# Substitutions in a minibinder for a tRNA methyltransferase

The target is a tRNA (guanine(46)-N(7))-methyltransferase from Verrucomicrobiota, possibly a single domain of it. Its site comprises a strand with backbone available for pairing, a neighboring helix and surrounding loops.

Target sequence: MRATASRPEFSGRIEASYLLEYLLPRESLRALHVYFPDPWPKRKHRKNRLVNARFTELARRVLTPGGVVYLRTDDEDYFAQMTAAFAANTDFCLAEMPAELSRIMTDFEKDFLAKGVNTRRAAYQRR

Starting binder, 65 residues: MKKLFSNKDFSLYLDEENKVLYREEKTKKYHPSEISSKEALSIYRNIVEFYKKKKPMTLIIQYPR

Folding the sequences together gives this model.
Amino acid sequence: MRATASRPEFSGRIEASYLLEYLLPRESLRALHVYFPDPWPKRKHRKNRLVNARFTELARRVLTPGGVVYLRTDDEDYFAQMTAAFAANTDFCLAEMPAELSRIMTDFEKDFLAKGVNTRRAAYQRR
Amino acid sequence: MKKLFSNKDFSLYLDEENKVLYREEKTKKYHPSEISSKEALSIYRNIVEFYKKKKPMTLIIQYPR
């Protein structure tokens, strides 16, 4: 899903929360991966962040019971927001990241590591 | 063009070049834009597999940097 994040693009582009709420059937996913959503680093823009409390409800909608949402971000504040949102949702519990996924590094993760930026990863399992 | 999905708010199409077209169903002035072809095909495959095989699938939403 192409994010509208860093640009105020106002178009018919399909936003990820709309996809999860209206397009995908309930319980159609055993796994949902959301990698590097725009962190909107300025405080006044953080309301534009995809992963928030509402997002955890949408993730619950599309995941099967026992299904897992996997998150990756390189922004510390956004990671804190992500973990807080899922910790507050009682339909989710912390899940272990499979070792296979933990070893896979994308091209831009490699670039950020070379610049001293580390990717934060988490997984949450729907009850 | 092949219609991939439709509800009261919008439709998704796949054109002859396998590009995804978004059409808003007259609810907003906003015009459809294309999701990336990789993400769109993943979404389409999940929907088709879910209805065809009755099995939950994996969706990867990866944002460019």

The binder's fourth strand pairs with target Ala31, His33 and Tyr35, while its helix and other strands meet the stretch from target Ile14 to Ser28. All structures and binding outcomes here are computed from modelled interfaces, not measured. Each candidate is made from, and compared with, the best design so far, called the incumbent.

## S36Y + I61F

Predicted affinity after S36Y + I61F is roughly maintained. Binder loop position 36 makes no steady contact with either side chain. In the fourth strand, Phe61 keeps the backbone pairing and reaches beyond target Leu32 to Phe10, Ala16, Leu19, Leu20 and Val34. This hydrophobic patch evidently accommodates a ring, but the pose shifts and the pair brings no net gain.

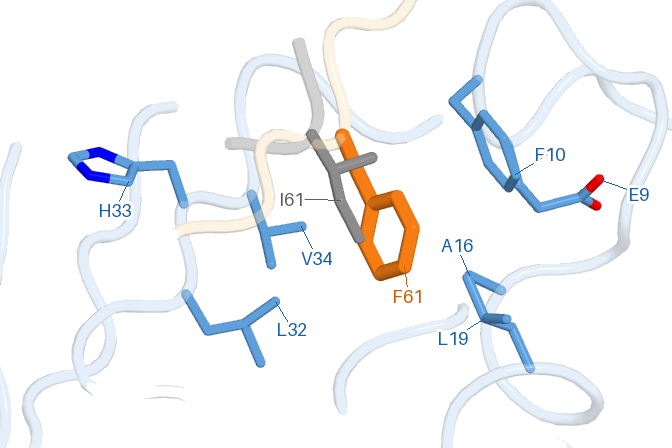
I61F near target Phe10, Leu19 and Leu32, with the old side chain gray, the new one orange and target residues blue. Dashes in these pictures mark polar contacts in a single prediction; some don't hold up in repeat predictions, and the text doesn't count them.

## P56I + Y63F

The P56I + Y63F variant comes out behind in predicted affinity, with no reliable pose. In the incumbent, loop residue Pro56 rests against target Leu29, Arg30 and Thr64, and strand residue Tyr63 against target Phe36, Pro37 and Leu50. Losing proline's rigidity or tyrosine's hydroxyl could each matter.

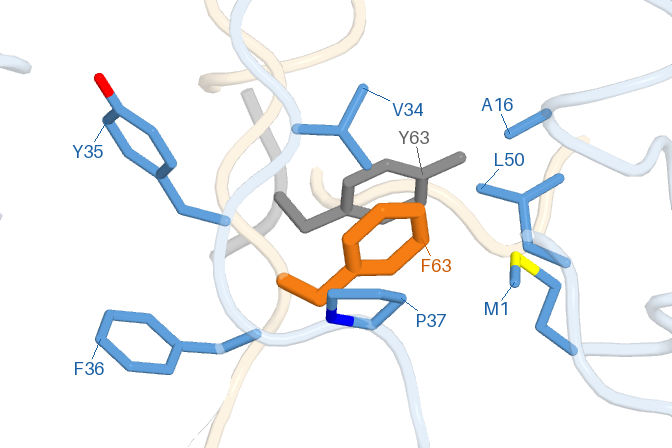
Y63F beside target Phe36, Pro37 and Leu50.

## I60L + R65Y

Modelled binding deteriorates with I60L + R65Y, and the binder cannot be placed confidently. Strand residue Ile60 originally covers target His33 and Tyr35. Terminal Arg65 lies against target Phe36, Phe108 and Phe112 and forms a salt bridge with Asp74. Tyrosine cannot supply that charge, although leucine's weaker strand preference may also contribute.

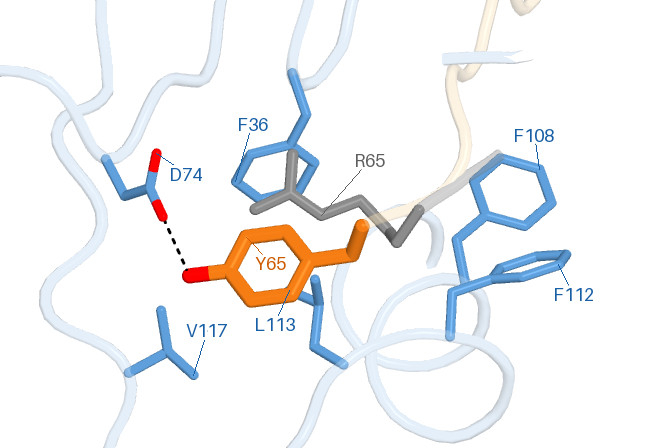
R65Y among target Phe36, Asp74, Phe108 and Phe112.

## D9E + I47N

For D9E + I47N, the prediction is little change. Binder loop position 9 stays free of steady contacts. In the helix, Ile47 only grazes target Leu23 and Leu24, whereas Asn47 meets target Pro25 in a shifted pose. Such light initial contact may explain why a polar replacement is tolerated.

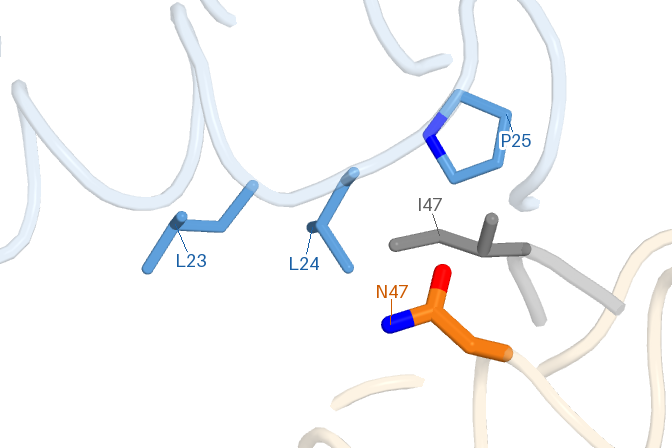
I47N near target Leu23, Leu24 and Pro25.

## Y63N

Y63N shifts predicted binding unfavorably and leaves the pose uncertain. Asparagine is short and polar, so it probably cannot replace the ring's packing against target Phe36, Pro37 and Leu50.

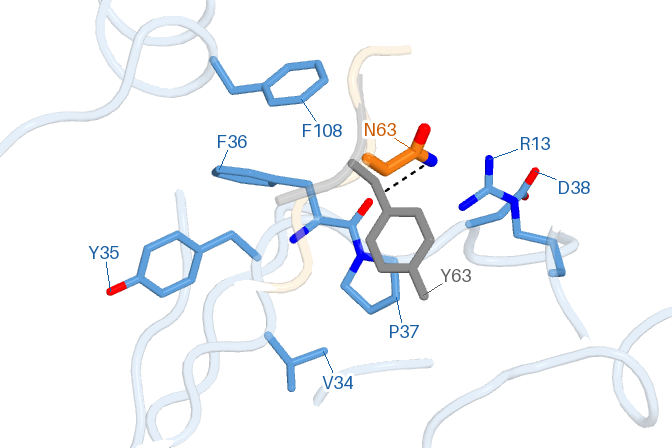
Y63N beside target Tyr35, Phe36 and Pro37.

## M57L + L59A

Computed affinity decreases with M57L + L59A, and no dependable pose emerges. Both positions belong to the pairing strand: Met57 forms backbone hydrogen bonds with target Ser28 and Arg30, and Leu59 with target Ala31 and His33. Leu59 also packs against target Leu29 and Leu32. Alanine would leave that surface poorly covered, a plausible but unisolated cause.

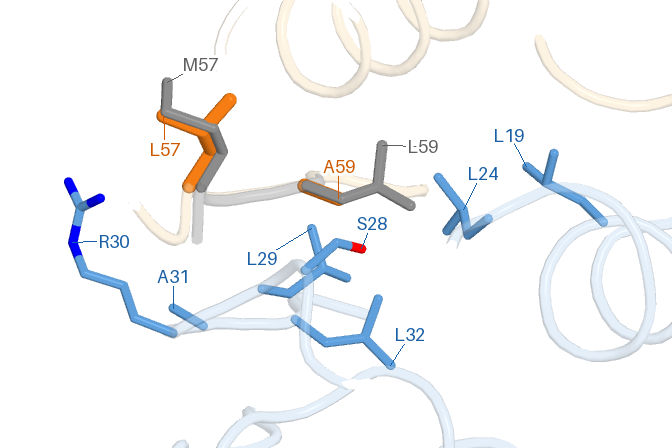
M57L and L59A along target Ser28 to Leu32.

## F50V

The F50V variant comes out about even in the prediction. Helix residue Phe50 touches target Pro25, Glu27 and Ser28, and valine retains Pro25 and Ser28 as the pose adjusts. A large ring seems unnecessary against this fairly polar loop.

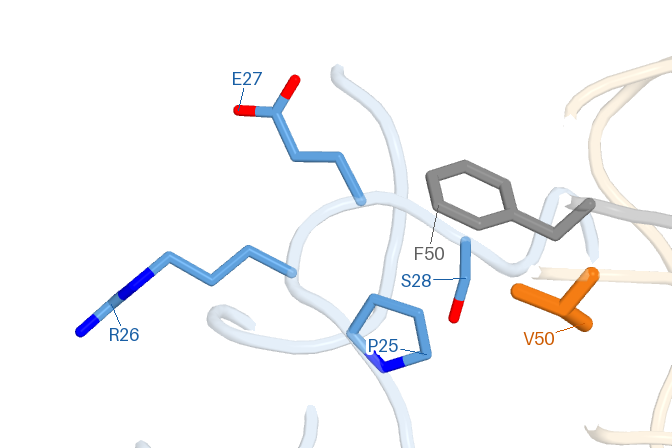
F50V beside target Pro25, Glu27 and Ser28.

## Y63V

Predicted binding weakens with Y63V, leaving no trustworthy pose. Valine is hydrophobic and suits strands, yet fares poorly, as asparagine does. The surface around target Phe36, Pro37 and Leu50 therefore seems to need the reach and flat face of a ring.

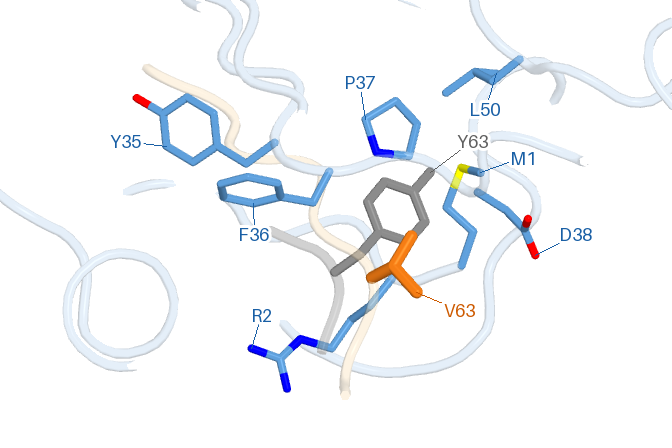
Y63V near target Phe36, Pro37 and Leu50.

## D9M + Y22Q

D9M + Y22Q likely leaves binding unchanged. Met9, like Asp9, has no steady partner. In the binder's third strand, Gln22 gives up tyrosine's contact with target Ile14 as the pose moves, suggesting that this contact contributes little.

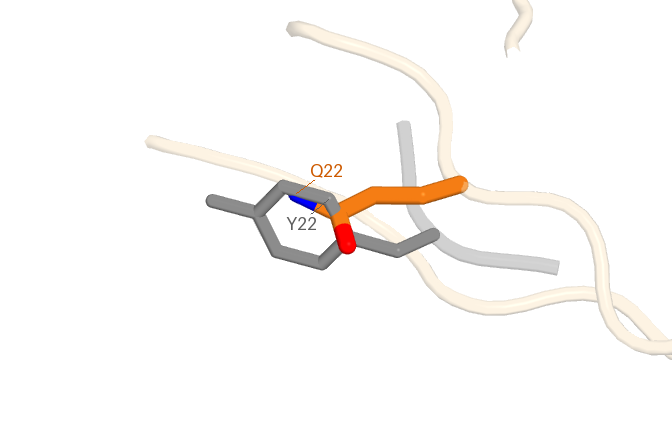
Y22Q, with the old binder laid onto the new pose and no target residue close enough to draw.

## S37A

S37A shifts predicted binding favorably and is carried forward as the new incumbent. Neither serine nor alanine at this helix position steadily touches the target, so the effect is presumably indirect, perhaps through alanine's preference for helices. In the altered pose, binder Asp9 meets target Tyr22, binder Ser33 hydrogen-bonds to target Glu15, and binder Ile35 trades target Ile14 for Phe10.

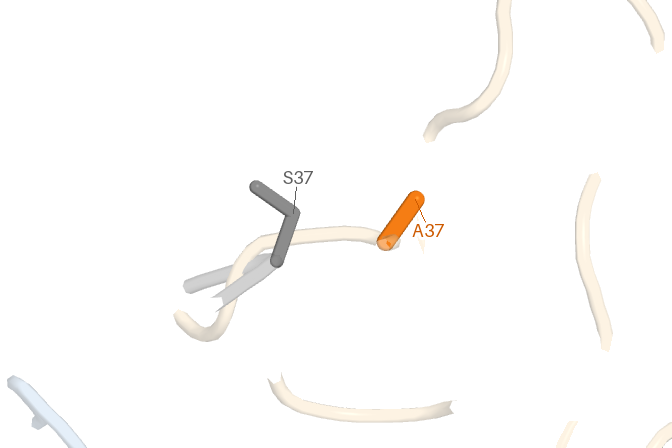
S37A, with the old binder superposed on the new pose and no target residue within drawing range.

## E34F + Y63F

Predicted affinity falls sharply with E34F + Y63F. Loop residue Phe34 keeps a backbone hydrogen bond to target Glu15 and adds packing against it. Phe63 retains the main ring contacts but loses target Arg13 and the hydrogen bond that this incumbent's Tyr63 makes to the backbone of target Gly12. Binder Ile35 and Ile61 also leave target Phe10. The cost cannot be assigned to either substitution alone.

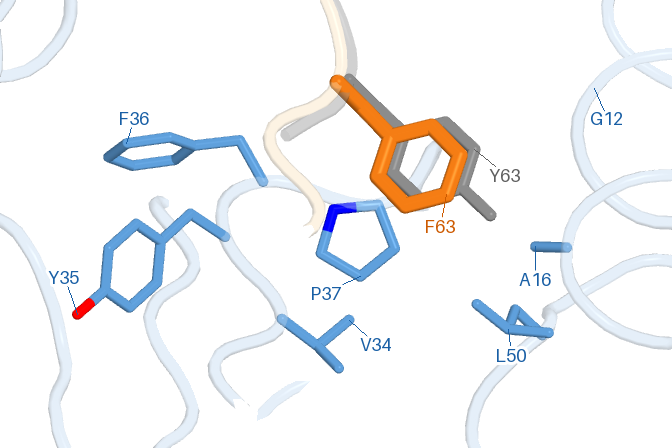
Y63F near target Gly12, Phe36, Pro37 and Leu50.

## T58V

The T58V variant trails the incumbent in computed affinity. Replacing a hydroxyl with a methyl group in the pairing strand adds target Arg30 to the existing contact with Ala31. However, the pose shifts, separating binder Ile35 and Ile61 from target Phe10, and binder Arg65 from target Phe112. These distant losses may outweigh the local gain.

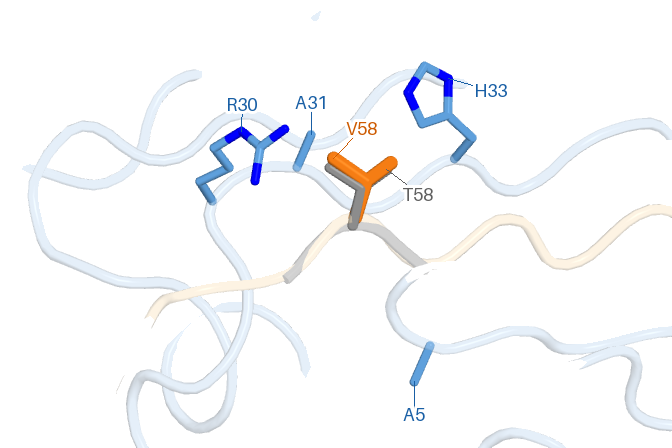
T58V beside target Arg30, Ala31 and His33.

## Y51F + Q62Y

Modelled binding deteriorates greatly with Y51F + Q62Y, and no convincing pose remains. In the incumbent, helix residue Tyr51 touches target Pro25 and strand residue Gln62 touches target Tyr35. One substitution removes a hydroxyl and the other adds bulk, but these contacts do not reveal which matters.

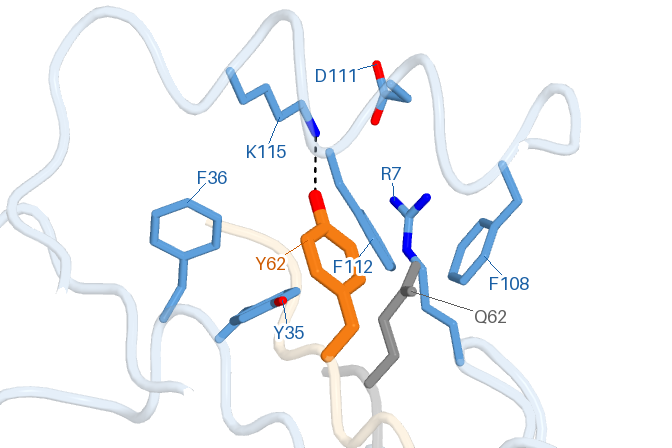
Q62Y near target Tyr35, Phe108 and Phe112.

## F10M + L59P

For F10M + L59P, much worse binding is expected, with the placement unresolved. Binder Phe10, in the second strand, had packed against target Tyr18, Tyr22 and Leu23. Proline at position 59 lacks an amide hydrogen and probably disrupts pairing with target Ala31 and His33, although the lost ring may add to the damage.

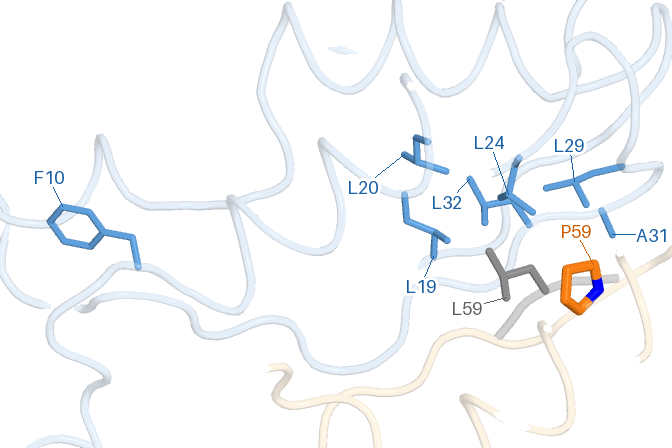
L59P near target Leu29, Ala31 and Leu32.

## I35A + I47F

I35A + I47F moves predicted binding strongly downward. Loop residue Ile35 had contacted target Phe10, and helix residue Ile47 target Leu24 and Pro25. In the shifted pose neither replacement makes steady contact, and binder Phe10 leaves target Tyr18. Shrinking one hydrophobic side chain while enlarging another may spoil the fit of this face.

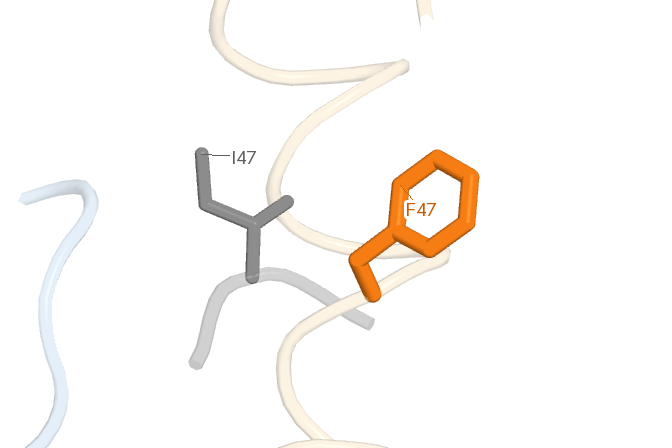
I47F, with the old binder overlaid on the new pose and no target residue near enough to show.

## F50Y + R65D

Computed affinity drops steeply with F50Y + R65D, and the pose becomes indeterminate. Tyr50 adds a hydroxyl to a ring that faced target Pro25, Glu27 and Ser28. Asp65 puts a negative charge where arginine paired with target Asp74. Since position 50 earlier tolerates valine, the charge reversal is the likelier cause, though it is not tested alone.

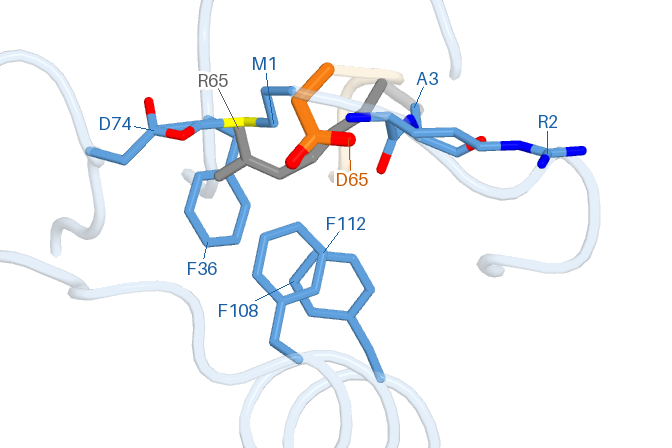
R65D near target Phe36, Asp74 and Phe112.

## Y22A

The Y22A variant comes out behind in the prediction. Binder Tyr22 now rests on target Tyr18; alanine keeps that contact, adds a backbone hydrogen bond to it and touches target Tyr22. But the binder shifts, and its Asn7, Asp9 and Phe10 lose contacts with those target tyrosines. Given the earlier tolerance of glutamine, alanine may simply be too small to maintain the arrangement, though the backgrounds differ.

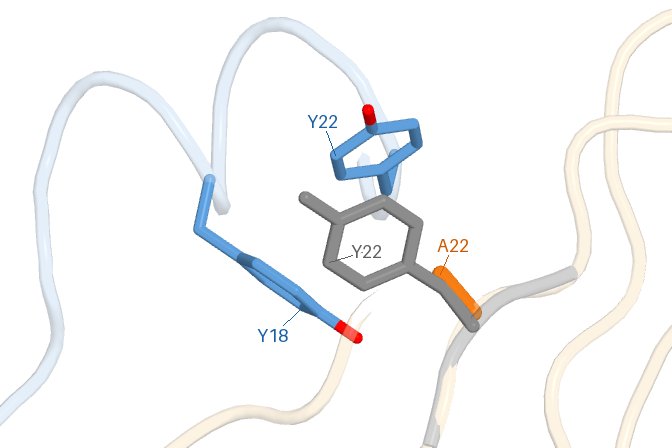
Y22A near target Tyr18 and Tyr22, with the old binder laid onto the new pose.

## H31E + Y63F

Predicted binding improves with H31E + Y63F, and both substitutions enter the incumbent. Loop position 31 has no steady contact before or after. Phe63 gives up target Gly12 and Arg13 but keeps the strand pairing and the packing against Phe36, Pro37 and Leu50. The pose shifts, bringing binder Phe10 and Arg23 to target Ile14.

Y63F thus appears in both weaker and stronger predicted binders. Its effect is never isolated, but the hydroxyl is dispensable in this combination.

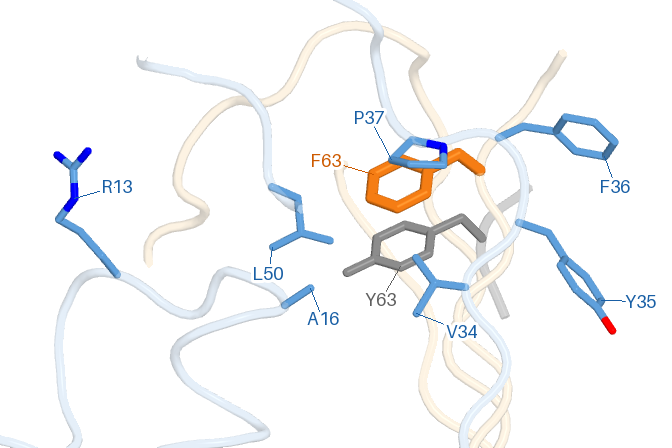
Y63F beside target Tyr35, Phe36, Pro37 and Leu50.

## R23L + A40L

R23L + A40L likely gives better binding, and both are retained. In the third strand, Leu23 exchanges arginine's hydrogen bond to the backbone of target Ile14 and contact with Glu15 for packing against Leu19, while keeping Ala16. In the helix, Leu40 meets target Ile14 and Tyr18, whereas alanine touched target Phe10. Binder Glu25 also gains a hydrogen bond to the backbone of target Ala16. Together, the leucines plausibly cover this hydrophobic region more fully.

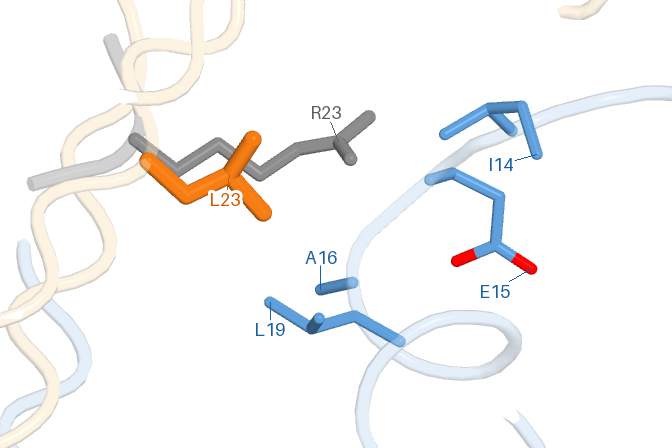
R23L near target Ile14, Glu15, Ala16 and Leu19.

## The resulting design

The best design overall carries R23L + H31E + S37A + A40L + Y63F. Its modelled interface is confident, and its predicted binding is far better than that of the starting binder.

Final sequence: MKKLFSNKDFSLYLDEENKVLYLEEKTKKYEPSEISAKELLSIYRNIVEFYKKKKPMTLIIQFPR

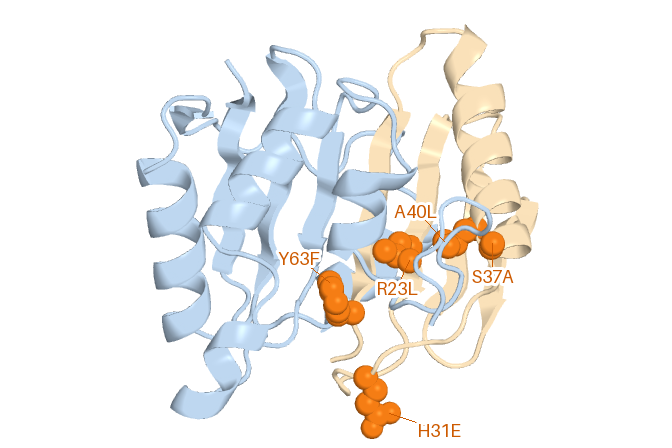
The final complex, with the target pale blue, the binder pale orange and side chains that differ from the start as orange spheres.

## What the target asks of a binder

The predictions favor an unbroken binder strand from position 57 to 63, paired with the target backbone between Ser28 and Tyr35. They favor leucine at 59 and a sizeable hydrophobic residue at 61 against target Leu32 and its neighbors. Position 63 calls for an aromatic ring against target Phe36, Pro37 and Leu50, and arginine at 65 suits target Asp74 and the nearby phenylalanines.

On the adjoining surface, the models favor leucines at binder positions 23 and 40, together covering target Ile14, Ala16, Tyr18 and Leu19. Alanine is preferred at 37 despite making no steady contact, while position 50 accepts a smaller side chain.

The predictions argue against asparagine or valine at 63, valine at 58 and alanine at 22. On the less direct evidence of paired substitutions, they also discourage alanine or proline at 59 and removal of the positive charge at 65.